An aspartate near the N-terminus of the target, the Methanosarcinales toxin HigB-2, marks one end of a site that combines acidic residues, lysines and a hydrophobic patch. The binder is an antibody Fv, with its heavy chain (HC) and light chain (LC) each numbered sequentially. All structures and outcomes here are computational predictions, untested in the laboratory.

Target sequence: MVDVKFEAVPEFRKELKKLSKKYRSLNNDFENFQKVLTKTLPNHTSGTFEISGLGANVKTPIYKVKNFRSRDFRGKGCRSGFRIIYAHMQDSEKIIFIEIYHKSNKSNHVVETIKKYFEEI

Starting binder: VH: EVQLVESGGDLVKPGGSLKLSCAASRFRSRVNDFSWVRQTPDKRLEWVATIYLLEGITYYPDSVKGRFTISRDNAKNTLYLQMSSLRSEDTAMYYCARDKSYYMGYWGQGTSVTVSS VL: DVVMTQTPLSLPVSLGDQASISCRSSQSLLSSNGNNYLHWYLQKPGQSPKVLMYKASNRDSGVSDRFSGSGSGTDFTLKISRVEAEDLGVYFCSQSLQKPVTFGAGTKLELK

Predicted complex (target, then binder):
Amino acid sequence: MVDVKFEAVPEFRKELKKLSKKYRSLNNDFENFQKVLTKTLPNHTSGTFEISGLGANVKTPIYKVKNFRSRDFRGKGCRSGFRIIYAHMQDSEKIIFIEIYHKSNKSNHVVETIKKYFEEI
Amino acid sequence: EVQLVESGGDLVKPGGSLKLSCAASRFRSRVNDFSWVRQTPDKRLEWVATIYLLEGITYYPDSVKGRFTISRDNAKNTLYLQMSSLRSEDTAMYYCARDKSYYMGYWGQGTSVTVSS
Amino acid sequence: DVVMTQTPLSLPVSLGDQASISCRSSQSLLSSNGNNYLHWYLQKPGQSPKVLMYKASNRDSGVSDRFSGSGSGTDFTLKISRVEAEDLGVYFCSQSLQKPVTFGAGTKLELK
């Protein structure tokens, strides 16, 4: 089990707040996800994939969670439709949440937000 | 290889104010955390401030709380320590350090502050 | 506050000796995740502190394997297998499990 600090960029916090008004279980689901991730690191959860194609100047590994479980979607198991994007800063033992969206609202993550915080000079 | 450079240390009178600077290079300051640690004349180390830059949260020990303020200028990649109501016991070498959530991974060279009448 | 006690405060050695430095904390530094939040720094003469070891037993990048850290809970040890001139200076332990972050008083490693 890895002791990891969880942080979030302002864009993630805004998106989570908006989605939580519609999906009332989401805050608890997110807390549960963080607990599970703490137990699995340095391995990531099932259905989590590293994002490629971010360019040579994004050196921090960035991950996309496709198997996010939600109580509001209980009969669908891990197919809630939420997507979470996060960075794993291994030398600082931090997880930084970058984006959360539901696939009904958009089809893919926003590369510009990732680069804003993790593209090196 | 130097990654943090402190400046602004000076001789000041008790009750005075001073603003220290820490220029950070080779770090993405928007996602990194930083601390100020001082070394008193007896060579003891004392933590005095931390900023978690992404969340904008700051922490201080009781010995300096209310008198010291850590802040940042992301455009200049520079951290500051604003010190006020200075006392003789604040006399120290002040180091800026990159806080890796659990330890001070990189330290600057320090800047000297002397509080004496 | 977590009090950090280092022994000895001064450690005279000859080059080539094995050296051992103790650090004790007033509270356990073992987190529920199994890590000990105890770190070691070396301050060479005229220099700023530099991290040597983090989380008790992990060497920082570029640190010689002559250094090893051990211990858990409240009792920790830093060992140097063969002291070299570049190892001389003051060794500090520090805890970061609880705020405020606190440091030991230091152990000066010096030639006899």

Initially, that aspartate, D3, meets HC Y102, LC N33 and LC Y37. HC V31 rests against target M89, I96, Y117 and F118, while HC D33, HC R98 and LC K55 form salt bridges with target K94, D91 and E93, respectively. Each mutant is compared with its parent, the best design so far.

HC K100R+Y102R outperforms the starting design in silico and becomes the parent. In CDR-H3, K100 only grazes target D91 and S92, whereas R100 forms a salt bridge with D91. R102 replaces the tyrosine's packing and backbone hydrogen bond at target D3 with a salt bridge, though it lies near the like-charged target K5. HC S101 also shifts its hydrogen bonding from target S92 to E93. Better pairing with the acidic surface plausibly explains the gain, but neither arginine is tested alone.

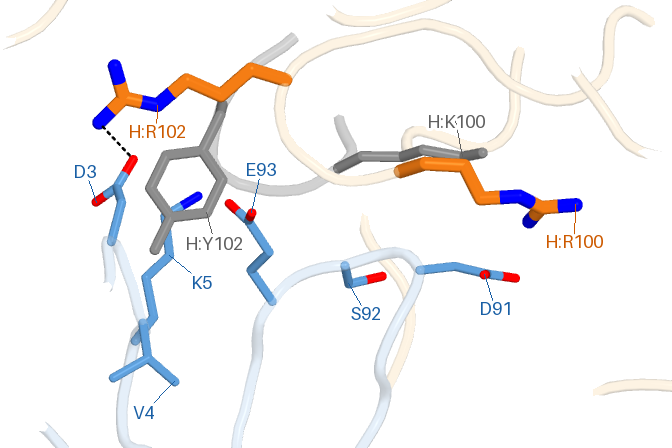
HC K100R+Y102R near target D3, K5, D91 and E93, with old side chains in gray, new ones in orange and target residues in blue. Throughout, dashed lines are the polar contacts of just the one model drawn; some don't hold up in repeat predictions, and the text doesn't count them.

LC N35F+K55G is computed to be highly unfavorable. In the parent, N35 in CDR-L1 has no lasting target contact, while K55 in CDR-L2 pairs with target E93. Glycine cannot keep that salt bridge, and phenylalanine adds bulk. Either could matter, since the mutant yields no reliable binding geometry.

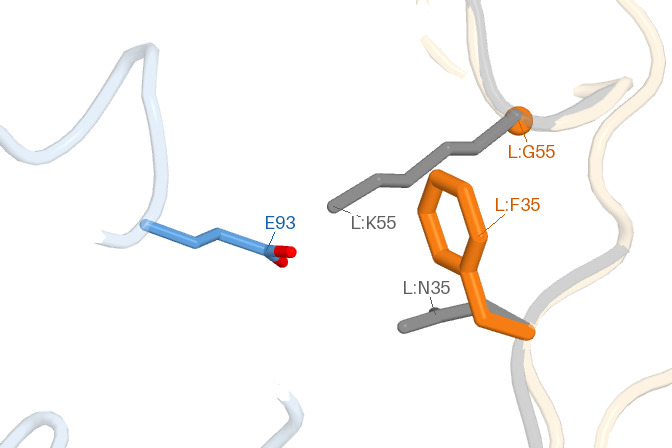
LC N35F+K55G near target E93, with the mutant superimposed on the parent's pose.

With HC E55L+S101G, the modelled interaction gets much weaker. E55 in CDR-H2 sits near target E7, so removing its charge might seem useful. S101 hydrogen-bonds to target E93, packs against it, and makes a backbone hydrogen bond with D91. The mutant cannot be placed with confidence, but glycine may loosen CDR-H3 and remove useful packing.

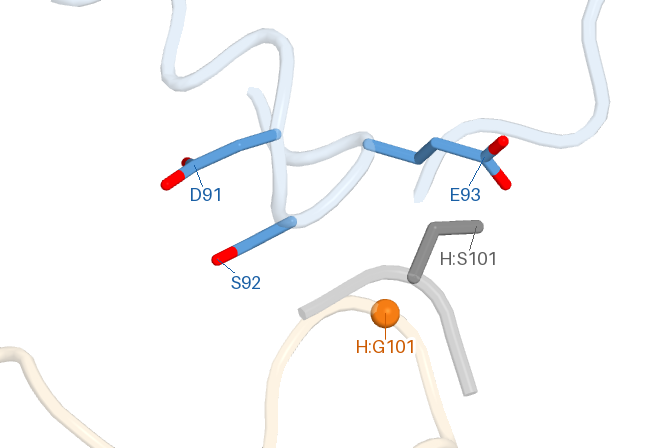
HC S101G beside target D91, S92 and E93.

HC R28Q+R100P is expected to reduce affinity. The parent's R28, in CDR-H1, lies against target Y117 and I121 and hydrogen-bonds to the E119 backbone. Glutamine has a shorter reach, and proline both constrains CDR-H3 and offers no polar group to target D91. These explanations are tentative because the mutant's pose is uncertain.

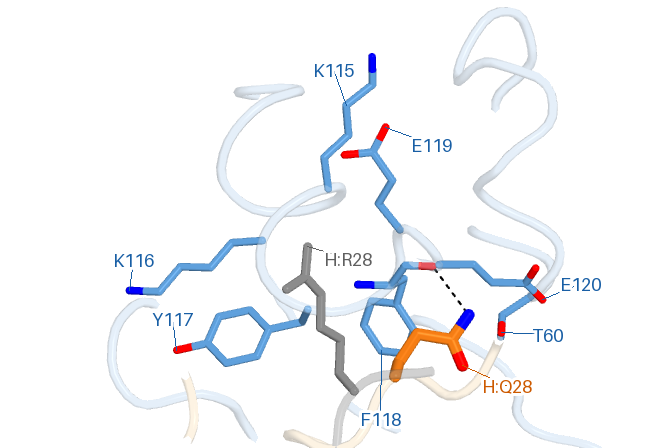
HC R28Q near target Y117, E119 and E120.

HC R102K + LC N35Y underperforms in silico. Lysine keeps the positive charge, yet makes no persistent contact where arginine bridged to target D3. LC Y35 now packs against D3, which the asparagine did not. Trading a salt bridge for a ring beside a carboxylate may be a poor exchange.

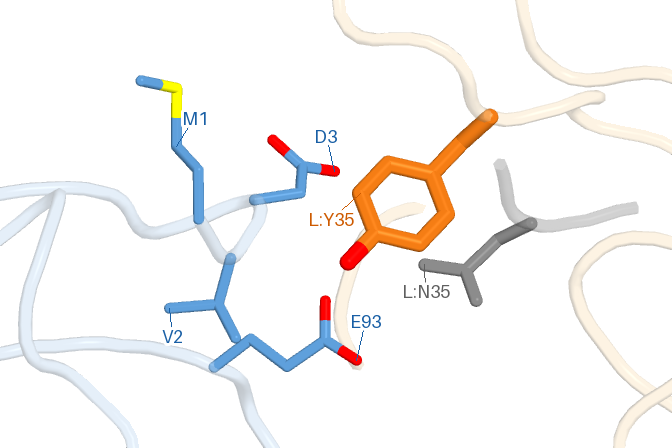
LC N35Y near target M1, V2 and D3.

HC S101N+Y103K is expected to hurt substantially. Y103 has no stable target contact in the parent, while S101 sits directly against target D91 and E93. Asparagine may be too large there, or lysine may disturb the loop. No dependable pose emerges to distinguish these possibilities.

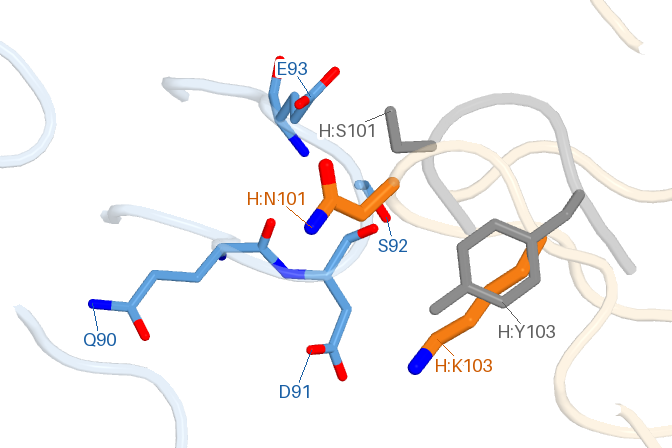
HC S101N+Y103K near target D91, S92 and E93, with the mutant overlaid on the parent's pose.

For HC F27M+R100I, the modelled interaction gets weaker. F27 in CDR-H1 only brushes target I121, although its ring may support the loop. Isoleucine puts a branched, nonpolar side chain where arginine paired with target D91, probably a poor match for this polar spot. The mutant's placement is again unresolved.

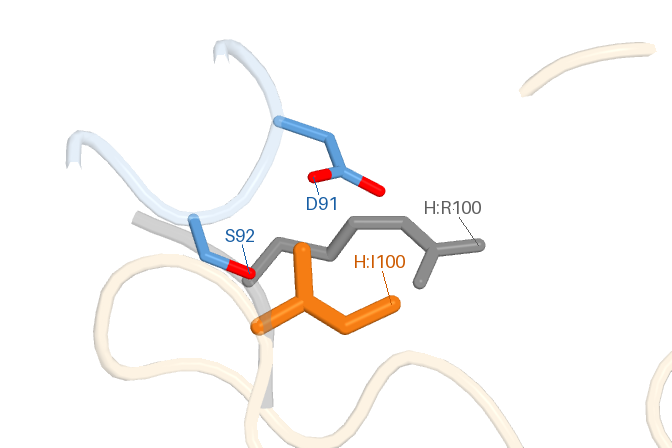
HC R100I beside target D91 and S92.

HC R28D+L54Y is computed to be strongly unfavorable. Aspartate reverses the charge of a residue that contacts the target's acidic C-terminal tail. L54 in CDR-H2 fits against target E7, A8 and V9, with a backbone hydrogen bond to E7, and tyrosine may crowd this arrangement. Without a trustworthy pose, both remain conjectures.

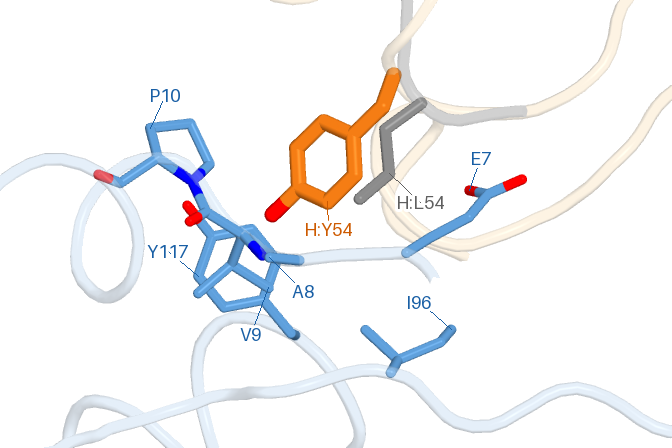
HC L54Y near target E7, A8, V9 and I96.

HC S101A + LC Y37R is expected to enhance affinity and is carried forward. Where Y37 in CDR-L1 hydrogen-bonds to target D3, R37 forms salt bridges with both D3 and E93. A101 keeps the packing against E93 without the serine's hydrogen bonds, suggesting that small size matters more than the hydroxyl. Nearby, LC S31 gains a hydrogen bond to D3, LC N33 reaches target M1, and HC E55 pairs with target K5. HC R102 loses its bridge to D3, so LC R37 may be taking over that role.

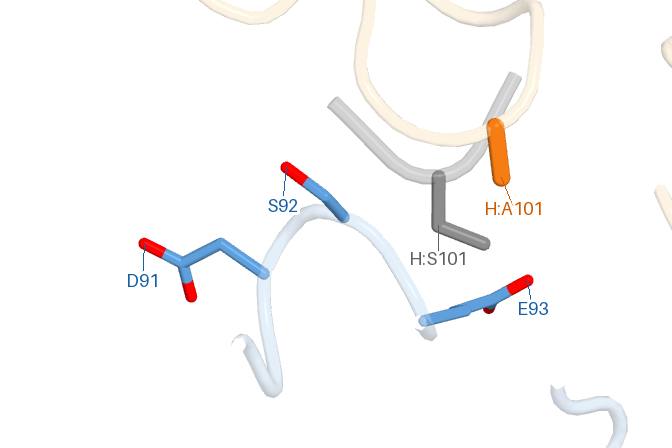
HC S101A beside target D91, S92 and E93.

HC R102Y + LC N35F falls far behind this new parent in silico. R102 no longer has a steady contact, and the restored tyrosine packs against target D3 and K5. LC N35, however, now hydrogen-bonds to D3, and phenylalanine can only pack against V2 and D3. Hydrogen bonds from LC S31 to D3 and LC N33 to the V2 backbone disappear, as does the bridge from HC E55 to K5. The added rings appear to disrupt a polar network.

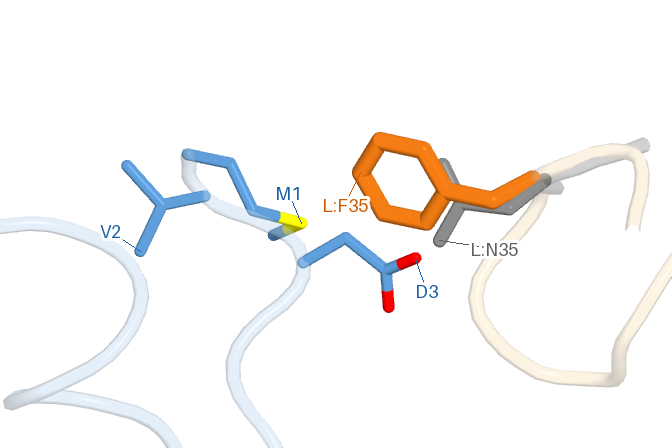
LC N35F near target M1, V2 and D3, with the parent aligned to the mutant's pose.

LC S31N+N35F is expected to reduce affinity sharply. N31 preserves the serine's hydrogen bond to target D3, but F35 again trades a hydrogen bond for packing against V2 and D3, and LC N33 loses its own bond to D3. The recurrence points toward F35, perhaps because it shields the carboxylate without donating to it, though it is never tested alone.

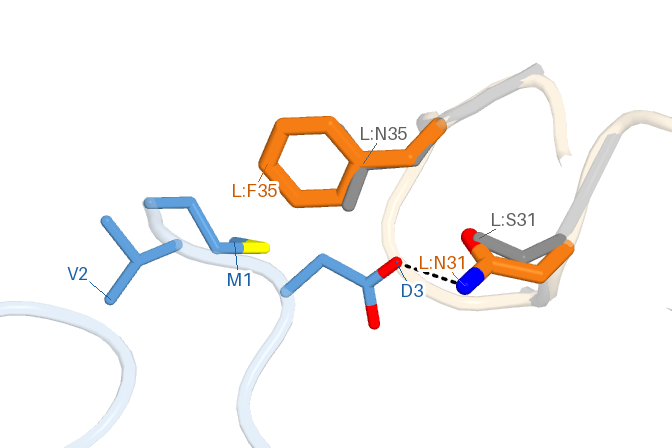
LC S31N+N35F near target M1, V2 and D3, with the parent fitted onto the mutant's pose.

LC N33E+N35I is computed to be unfavorable. N33 packs against target M1 and V2 and hydrogen-bonds to D3 and the V2 backbone. Glutamate retains some packing but loses these bonds and brings a negative charge next to D3. I35 makes only glancing contact with D3. Although LC R37 gains packing there, repulsion and the missing donors probably outweigh it.

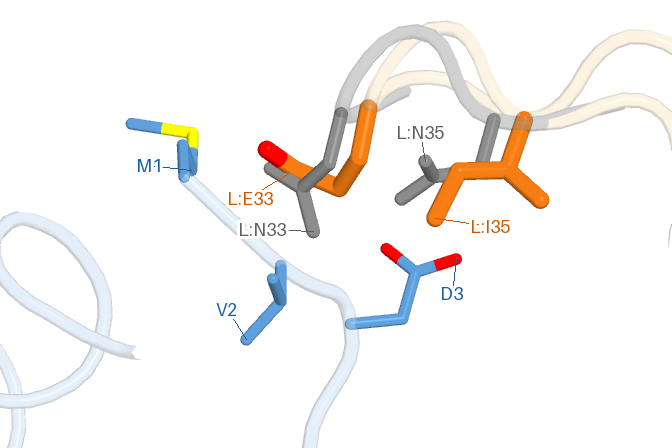
LC N33E+N35I near target M1, V2 and D3.

The modelled interaction gets far weaker with HC Y52R+L54F. Y52 in CDR-H2 scarcely reaches target K5 and E7, whereas arginine bridges to E7 at the price of lying against the positive K5. L54 contacts target E7, V9 and I96, and phenylalanine spreads across A8, V9, P10, I96 and Y117. Meanwhile, HC V31 loses its packing against target M89 and I96 and its backbone hydrogen bond to K94. The larger residues seem to gain contacts by displacing a more valuable anchor.

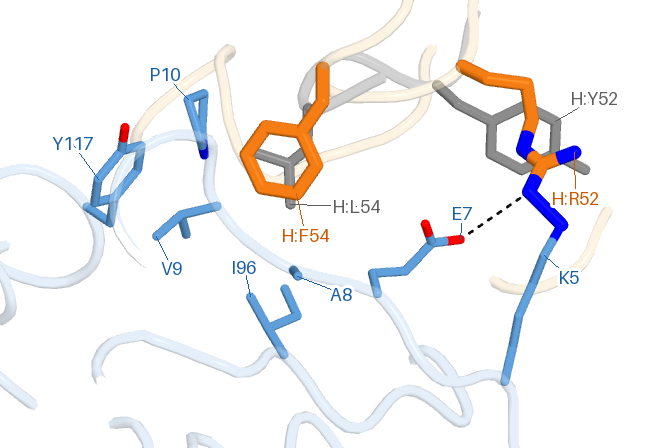
HC Y52R+L54F near target K5, E7, V9, I96 and Y117.

HC R100N+Y103Q is expected to help, and it replaces the parent. N100 gives up the salt bridge to target D91 but still packs there, adding packing and a hydrogen bond with S92. Y103 touches D91 only lightly, and Q103 has no consistent contact. A compact polar residue may suit position 100 better than a long charged one, although an indirect benefit from Q103 cannot be excluded.

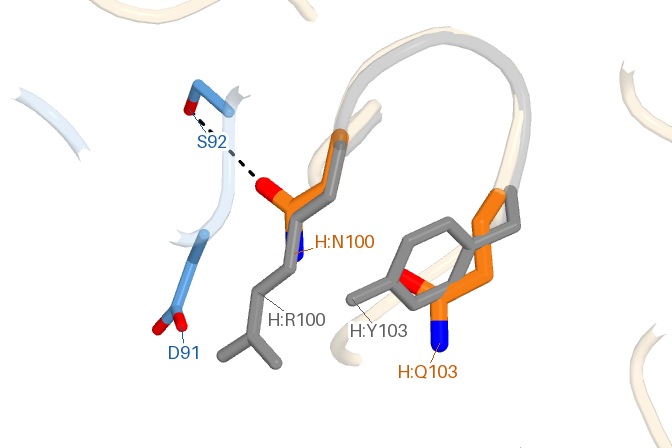
HC R100N+Y103Q beside target D91 and S92.

This mutant is the best overall, differing from the start by HC K100N+S101A+Y102R+Y103Q and LC Y37R. It far outperforms the starting design in silico, with moderate confidence in its predicted interface.

Final binder: VH: EVQLVESGGDLVKPGGSLKLSCAASRFRSRVNDFSWVRQTPDKRLEWVATIYLLEGITYYPDSVKGRFTISRDNAKNTLYLQMSSLRSEDTAMYYCARDNARQMGYWGQGTSVTVSS VL: DVVMTQTPLSLPVSLGDQASISCRSSQSLLSSNGNNRLHWYLQKPGQSPKVLMYKASNRDSGVSDRFSGSGSGTDFTLKISRVEAEDLGVYFCSQSLQKPVTFGAGTKLELK

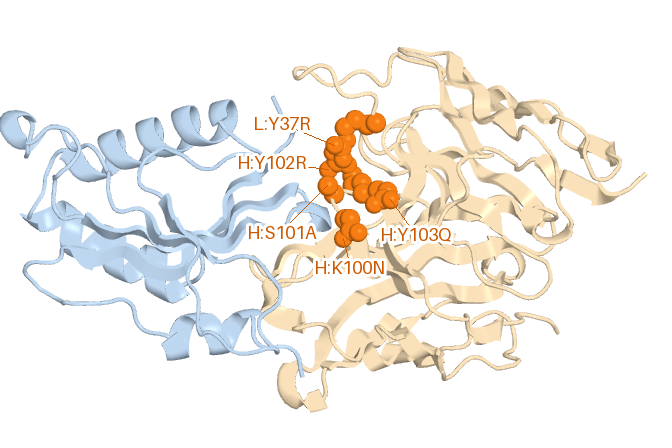
The final complex, with the target in pale blue, the binder in pale orange and side chains that differ from the start as orange spheres.

For this target, the predictions favor hydrogen-bond donors around D3, supplied by LC S31, N33 and N35, and positive side chains at LC 37 and 55 to pair with E93, with LC R37 also reaching D3. At target D91 and S92, they favor polar residues, HC R98 and N100, alongside a small alanine or serine at HC 101 against E93. Compact aliphatic residues, HC V31 and L54, cover the hydrophobic patch around target I96, while HC D33 and E55 pair with target K94 and K5. The predictions disfavor aromatic or nonpolar residues at LC 35, negative charge beside target D3, proline or isoleucine at HC 100, glycine or asparagine at HC 101, and added bulk in CDR-H2. Because every substitution is assessed in a pair, these preferences for individual positions remain inferences.